# Tuning a minibinder against a SprT-like domain

The surface covered by this binder was largely helical, with leucine, alanine and phenylalanine side chains bordered by charged residues and short loops. It belonged to a SprT-like domain-containing protein from a Candidatus Aminicenantes bacterium, and the binder was an 83-residue miniprotein.

Target sequence: MNQKQLERKVRYWQKKLKLDHWDISCALVGDKAIEGWGFSSVQTDYLNSHMKIKDPRFYEIPEHEKEEEFERAVIHELLHCHTAALRPRKAKGIVSDEEKCVVLLERAFYDLHKEIYE

Starting binder sequence: QFAASNSPEARERMRDLARASIDLAKHQPRAREKAASLLEALVEEFGFDPVLIARELRRNLPPEQREDIYRHFPRLRPFADAR

Here is the predicted structure of the unmutated complex.
């Protein structure tokens, strides 16, 4: 995996997720740069985001799962551009966090795309 | 449960997510059930406005393809002709 491959994946999903008008930058990073497999700094007022995606070689999972989890991490961080602006009104008796919603959306978009093209 | 705000910006995000879901499935009949499930989650889990979802369906799918969505997300059907 290299920076150019990351950029192609990010541009692909940026378009699929209707974020074409956003200024999105990304960096493929090493194991110590972030704790998880992805991070993003989203500025909804300026329609920009900077994403850091951990190189899949450092994912502590079986090799055959790394490509899927890398693609899911890209989708996950892009979805924060949407959910940051969606911040909830108070939901009575329910506590949801943005990360759980992003994980659900990430899975749904990945699975739908896989159904179509794989 | 994450309930989306009703601000103009939030509604724009709702339209974009709904359109992304629809565009992925619009040329693939076998994907419409999964797209309907995704749209159902947007409404039921994230509090998206069902009127907005139905409007995006009308804008982006012909009637027979919309019918596939309503078949798999029947609770959306009352909004099919809403403004």
């Amino acid at each position: 995996m290299n920076q150019k491959q990351l950029e192609r994946k990010v541009r692909y999903w940026q378009k699929k997720l209707k974020l074409d008008h956003w200024d999105i930058s990304c960096a493929l990073v090493g194991d110590k740069a972030i704790e998880g497999w992805g991070f993003s700094s989203v500025q909804t007022d300026y329609l920009n985001s900077h994403m850091k995606i951990k190189d899949p070689r450092f994912y502590e999972i079986p090799e055959h799962e790394k490509e899927e989890e890398f693609e899911r991490a890209v989708i996950h961080e892009l979805l924060h551009c949407h959910t940051a602006a969606l911040r909830p009104r108070k939901a009575k008796g329910i506590v949801s966090d943005e990360e759980k919603c992003v994980v659900l959306l990430e899975r749904a978009f990945y699975d739908l795309h896989k159904e179509i093209y794989e | 449960q994450f309930a989306a705000s009703n601000s103009p910006e939030a509604r724009e995000r709702m339209r974009d997510l709904a359109r992304a879901s629809i565009d992925l499935a619009k040329h693939q009949p076998r994907a419409r059930e999964k797209a309907a499930s995704l749209l159902e989650a947007l409404v039921e889990e994230f509090g998206f406005d069902p009127v907005l979802i139905a409007r995006e369906l009308r804008r982006n799918l012909p009637p027979e393809q919309r019918e596939d969505i309503y078949r798999h997300f029947p609770r959306l059907r009352p909004f099919a002709d809403a403004r």

The binder's opening loop lay against target Leu86, its first helix ran past His82, Phe109 and Lys18, and its second followed the target helix from Cys101 to Ile116. All structures and binding outcomes here came from computation, not measurement. Each trial was compared with the template, meaning the best design up to that point. Replacements always refer to binder residues.

## Trial 1: Gln1→Glu

Gln1→Glu was predicted to be harmful. The glutamine had grazed target Ile94, whereas the glutamate grazed Asp97, and binder Phe2 and Lys34 lost their contacts with target Pro88 and Leu112, respectively. A negative charge beside an aspartate may have been unfavorable, though such faint contact is thin evidence.

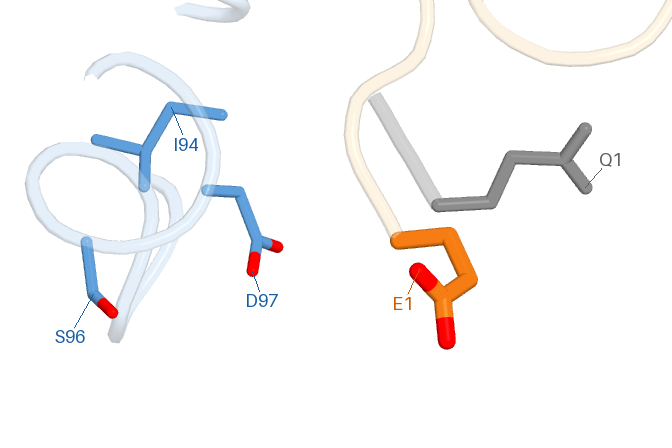
Gln1→Glu near target Ile94, Ser96 and Asp97, with the old side chain gray, the new one orange and target residues blue. Dashes in these pictures mark polar contacts in a single prediction; some don't hold up in repeat predictions, and the text doesn't count them.

## Trial 2: Leu17→Arg

Leu17→Arg gave a far poorer predicted binder, with no reliable placement on the target. The leucine, in the first helix, had rested against target His82 and Phe109. Burying a charge is costly, so arginine probably could not stand in for a hydrocarbon side chain here.

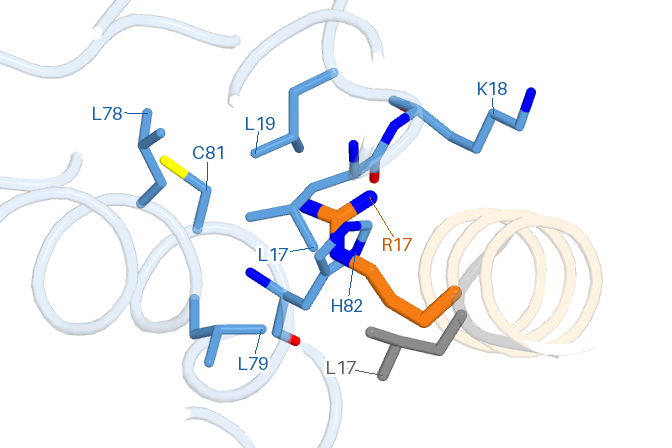
Leu17→Arg laid onto the template's pose, with target residues including Leu17, Leu79 and His82.

## Trial 3: Ala20→Thr

Ala20→Thr was predicted to be very harmful, leaving the binding arrangement uncertain. The alanine had sat against target Leu17 and Phe109. Threonine is bulkier, partly polar and less comfortable in a helix, any of which could have spoiled a close hydrophobic fit.

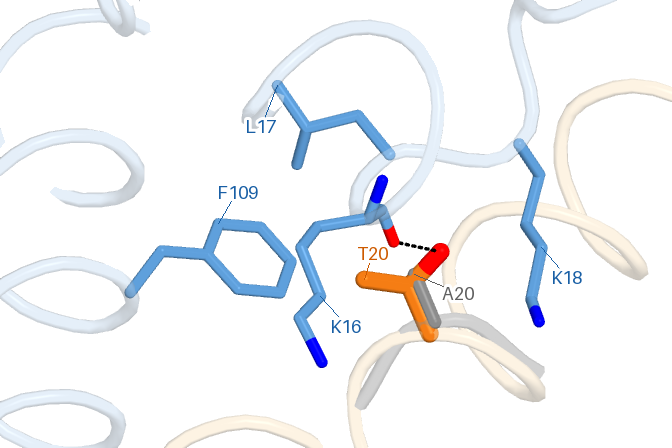
Ala20→Thr with target Lys16, Leu17, Lys18 and Phe109.

## Trial 4: Lys34→His

With Lys34→His, the design was a poorer predicted binder. The lysine, in the second helix, had lain along target Leu112 and Glu115, a site suited to its hydrocarbon stem and positive tip. The histidine instead touched and hydrogen-bonded to target His82, but with the binder positioned differently, so this bond was no simple addition to the old interface.

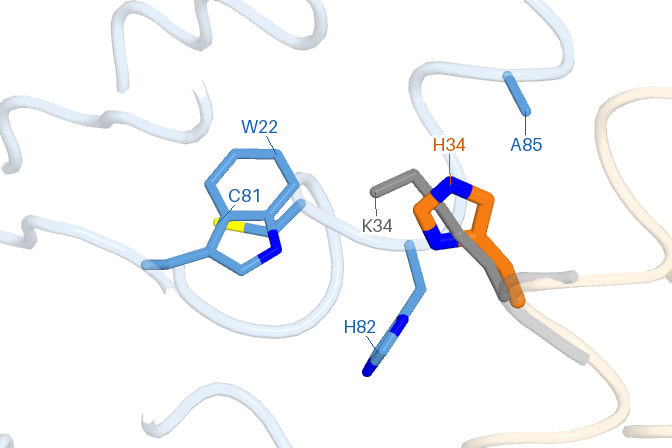
Lys34→His near target Trp22, His82 and Ala85, with the old binder laid onto the new pose.

## Trial 5: Arg13→Tyr, Asp16→Gly, Leu17→Lys and Ala20→Leu

Together, Arg13→Tyr, Asp16→Gly, Leu17→Lys and Ala20→Leu were predicted to be very harmful. No dependable complex emerged. The original residues had formed a first-helix stripe against target Lys18, His82, Ala85, Leu86, Leu17 and Phe109. The charge at position 17 and bulk at position 20 echoed trials 2 and 3, and glycine tends to weaken helices, but no single replacement could be blamed.

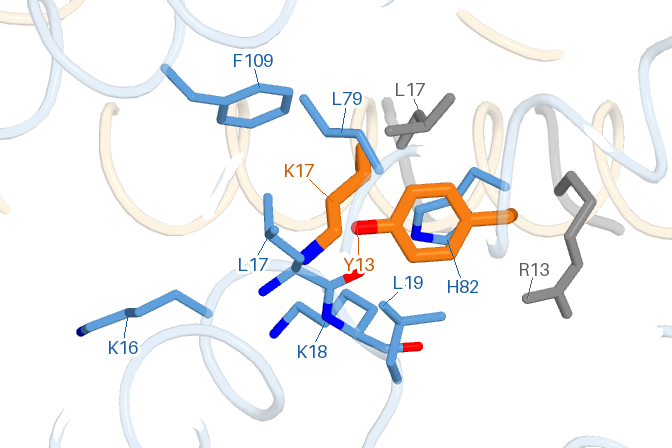
Arg13→Tyr and Leu17→Lys laid onto the template's pose, with target residues including Lys18, His82 and Phe109.

## Trial 6: Arg13→His

Arg13→His produced a far better predicted binder and became the template. The arginine had leaned on target His82, Ala85 and Leu86. Histidine kept these neighbors, reached Trp22 and formed a hydrogen bond to target His82. A compact ring capable of hydrogen bonding apparently suited this partly aromatic site better than a long, charged chain.

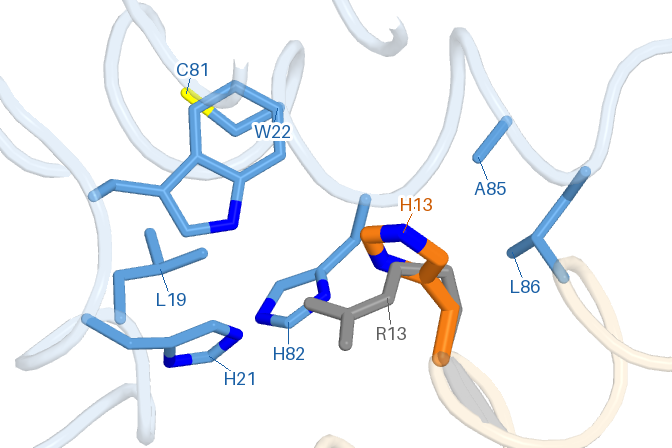
Arg13→His with target residues including Trp22, His82, Ala85 and Leu86.

## Trial 7: Asp16→Tyr, Leu17→Ser, Asp23→Tyr and Ala31→Val

The combination of Asp16→Tyr, Leu17→Ser, Asp23→Tyr and Ala31→Val was predicted to do great harm. Previously, both aspartates had met target Lys18, Asp23 through a salt bridge, while binder Leu17 met His82 and Phe109, and Ala31 met Ile116. The binder now sat differently: Tyr16 touched target Ala108, Ser17 hydrogen-bonded to that residue's backbone, Tyr23 brushed Leu104 and Val31 met Leu86. Losing both acids and a hydrophobic anchor plausibly undermined the original arrangement.

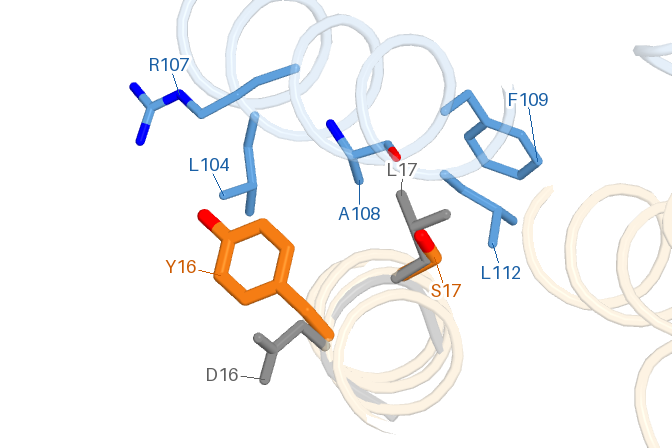
Leu17→Ser and Asp16→Tyr near target Leu104, Ala108 and Phe109, with the old binder laid onto the new pose.

## Trial 8: Leu42→Met

Leu42→Met was predicted to be helpful and was carried forward. In the template, this second-helix leucine had only skimmed target Leu105. Methionine settled against both Leu105 and Phe109, suggesting that its longer, flexible chain reached hydrophobic surface that branched leucine could not.

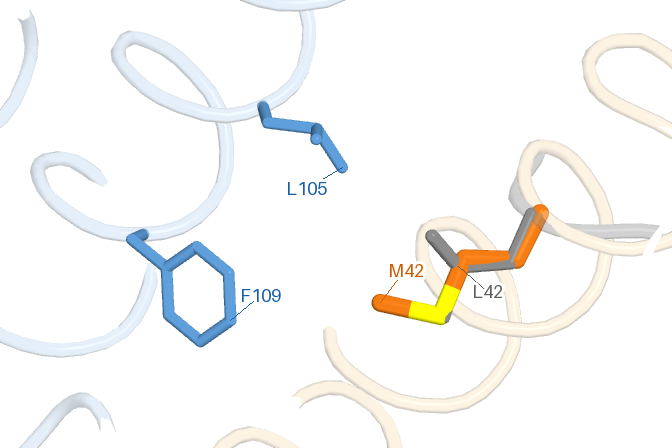
Leu42→Met with target Leu105 and Phe109.

## Trial 9: Leu38→Phe

A poorer predicted binder resulted from Leu38→Phe. The ring kept leucine's contacts with target Ala108 and Phe109 and added Leu105, while binder Phe2, Ser21 and Phe46 also gained contacts. However, target Leu86 lost its contacts with binder Ala4 and His13 and its backbone hydrogen bond with Ser5. The extra bulk may have levered the binder away from Leu86, costing more than it gained.

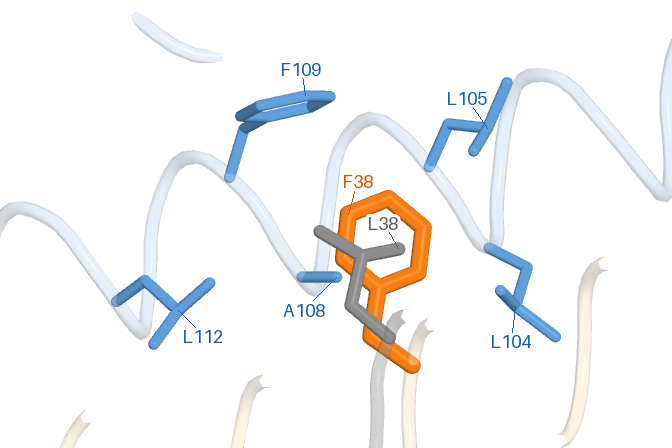
Leu38→Phe with target residues including Leu105, Ala108 and Phe109.

## Trial 10: Phe2→Leu, Glu9→Arg, His13→Asn and His27→Lys

Phe2→Leu, Glu9→Arg, His13→Asn and His27→Lys jointly made a far poorer predicted binder. Leu2 retained target Leu86 and Cys101 but lost Arg87, Asp97 and Glu98. Asn13 kept the hydrogen bond to target His82 but no longer lay against Trp22 or Leu86. New contacts, including an Arg9 hydrogen bond to the target Thr44 backbone and Lys27 against Ile116, did not compensate. Removing the rings at positions 2 and 13 was a plausible cause, though neither replacement was tested alone.

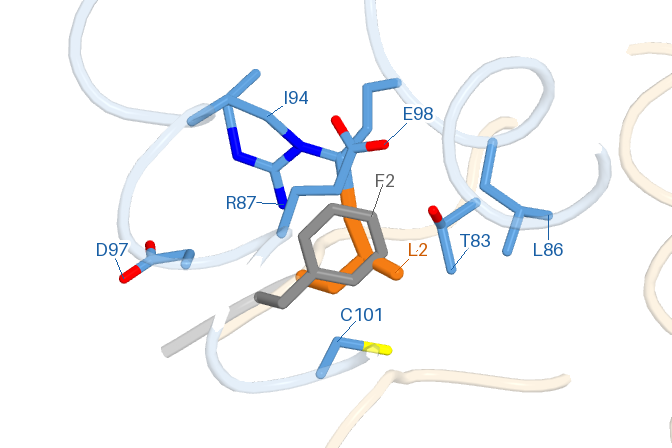
Phe2→Leu with target residues including Leu86, Arg87, Asp97, Glu98 and Cys101.

## Trial 11: Leu24→Phe

Leu24→Phe was predicted to be harmless but no real improvement, and the template stayed. Near the end of the first helix, phenylalanine kept leucine's contacts with target Lys16, Phe109, Leu112 and Ile116 and added Trp13 and His113. Meanwhile binder Arg19 and Asp23 stopped resting against target Lys18, so gains and losses may have cancelled.

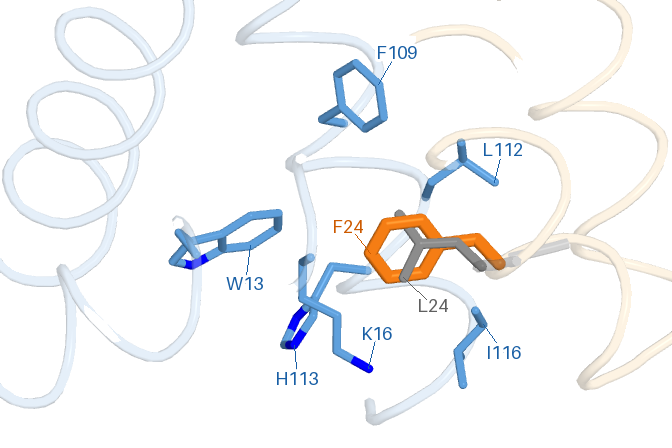
Leu24→Phe with target Trp13, Lys16, Phe109, Leu112, His113 and Ile116.

## Trial 12: Met14→Gln, Asp16→Glu, Leu24→Phe and Leu39→Phe

As a set, Met14→Gln, Asp16→Glu, Leu24→Phe and Leu39→Phe were predicted to be helpful, and all entered the template. The longer Glu16 kept target Lys18, reached His82 and hydrogen-bonded to His21. Phe24 repeated its broader contacts, and binder Gln28 gained a hydrogen bond to target Glu115. Gln14 had less contact with target Leu86 than methionine had, and position 39 made no steady target contact either way. Since Leu24→Phe alone had been neutral, the other replacements presumably mattered. Glu16 was an appealing explanation, but it was never isolated.

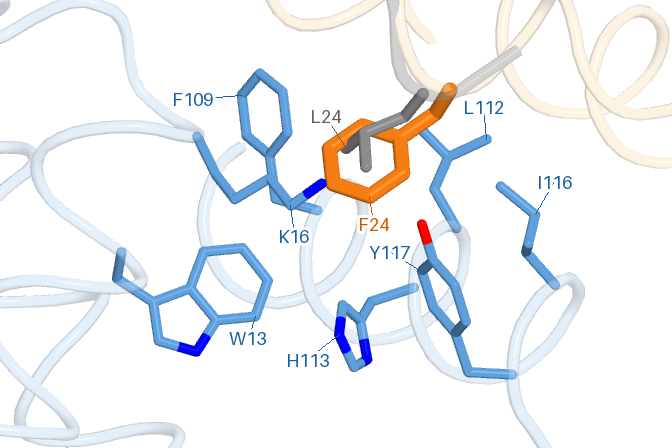
Leu24→Phe with target residues including Trp13, Phe109, His113 and Ile116.

## Trial 13: His13→Arg

Restoring the original residue with His13→Arg was predicted to be harmful. Arginine still met target His82, Ala85 and Leu86, but the Trp22 contact and His82 hydrogen bond disappeared, and binder Ala4 lost Leu86. This supported the reading of trial 6 in a different sequence background.

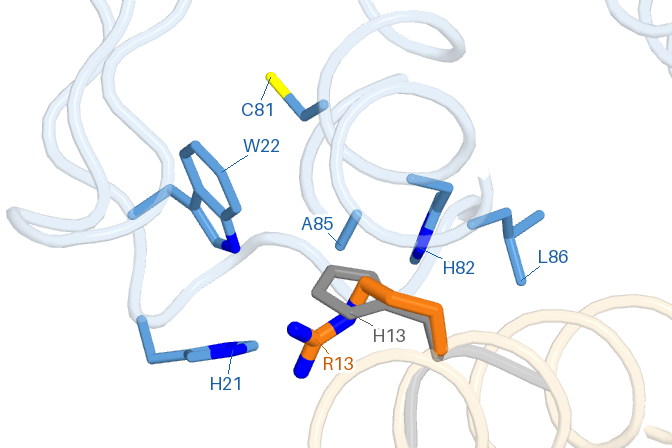
His13→Arg with target residues including Trp22, His82, Ala85 and Leu86.

## Trial 14: Glu9→Arg

Predicted binding was essentially unchanged by Glu9→Arg, which was not kept. Both side chains, early in the first helix, touched target Ala85, and arginine turned a like-charge encounter with Asp45 into a salt bridge. The contacts did not explain the lack of benefit, although salt bridges exposed to water often contribute little.

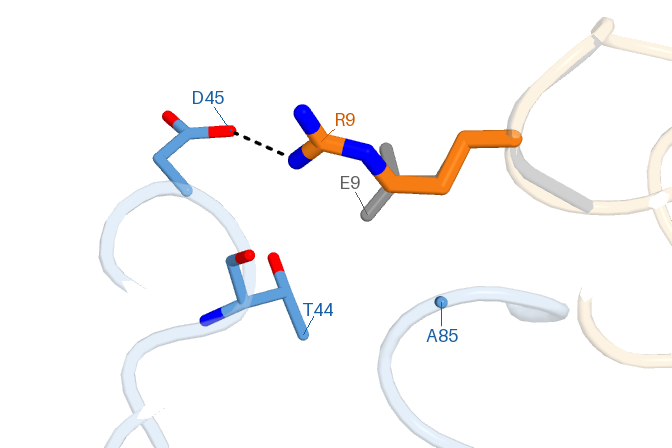
Glu9→Arg with target Thr44, Asp45 and Ala85.

## Trial 15: Ala3→Leu

Ala3→Leu was predicted to be neutral and was not adopted. Like alanine, leucine at this loop position only brushed target Leu86 and Pro88, so its added hydrophobic surface apparently went unused.

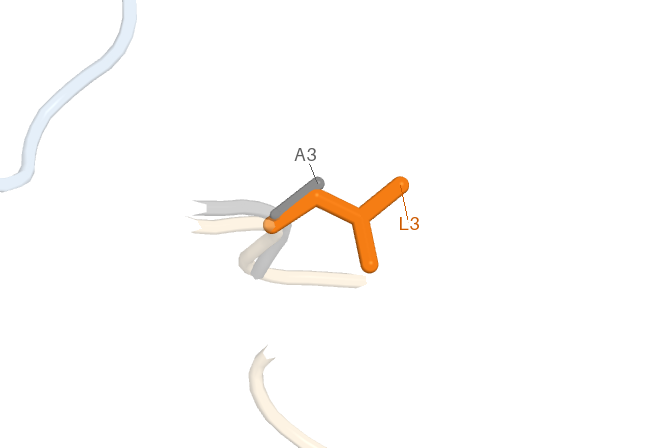
Ala3→Leu, with no target residue close enough to be drawn.

## Trial 16: Ala3→Val

Ala3→Val made neither a better nor a poorer predicted binder, and alanine stayed. Valine had the same glancing contact with target Leu86 and Pro88, again suggesting that this side chain mattered little to the interface.

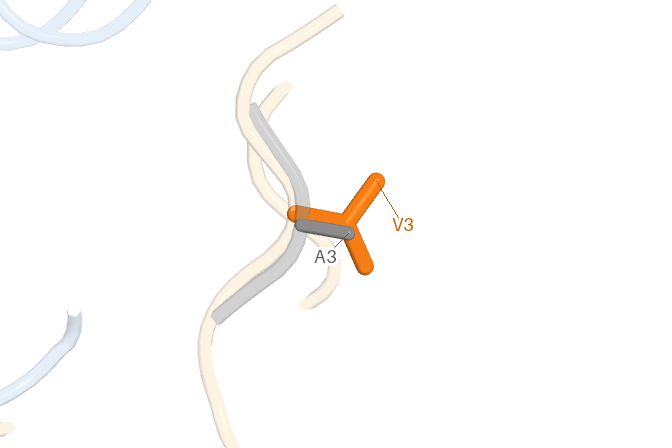
Ala3→Val, with no target residue close enough to be drawn.

## The final design

The best design came from trial 12 and carried Arg13→His, Met14→Gln, Asp16→Glu, Leu24→Phe, Leu39→Phe and Leu42→Met. It was a far better predicted binder than the start, with a confidently modelled interface.

Final binder sequence: QFAASNSPEAREHQRELARASIDFAKHQPRAREKAASLFEAMVEEFGFDPVLIARELRRNLPPEQREDIYRHFPRLRPFADAR

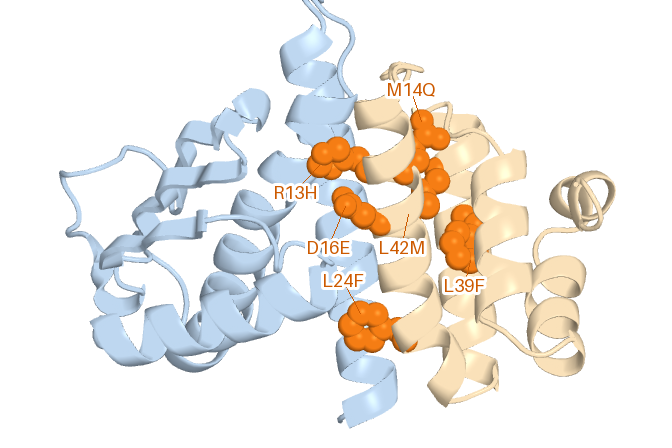
The final complex, with the target pale blue, the binder pale orange and side chains that differ from the start as orange spheres.

## What this target wants from a binder

The predictions favored a close hydrophobic fit around target Phe109, with leucine at binder position 17, a small alanine at 20 and leucine rather than phenylalanine at 38. Position 24 accepted leucine or phenylalanine. Methionine was preferred at 42, although its contacts were not evident in the final model.

The clearest preference was for histidine over arginine at binder position 13, beside target Trp22 and hydrogen-bonded to His82. The favored designs also enclosed target Leu86 with binder Phe2, Ala4 and the Ser5 backbone. At the edges they kept Lys34 by target Glu115 and acids at binder positions 16 and 23 by target Lys18, though those acids were never tested singly.

The predictions argued against charge at binder position 17, bulk at 20, an acid at 1 and new contacts gained at the expense of target Leu86. Larger side chains at position 3 and a salt bridge from position 9 brought no predicted gain.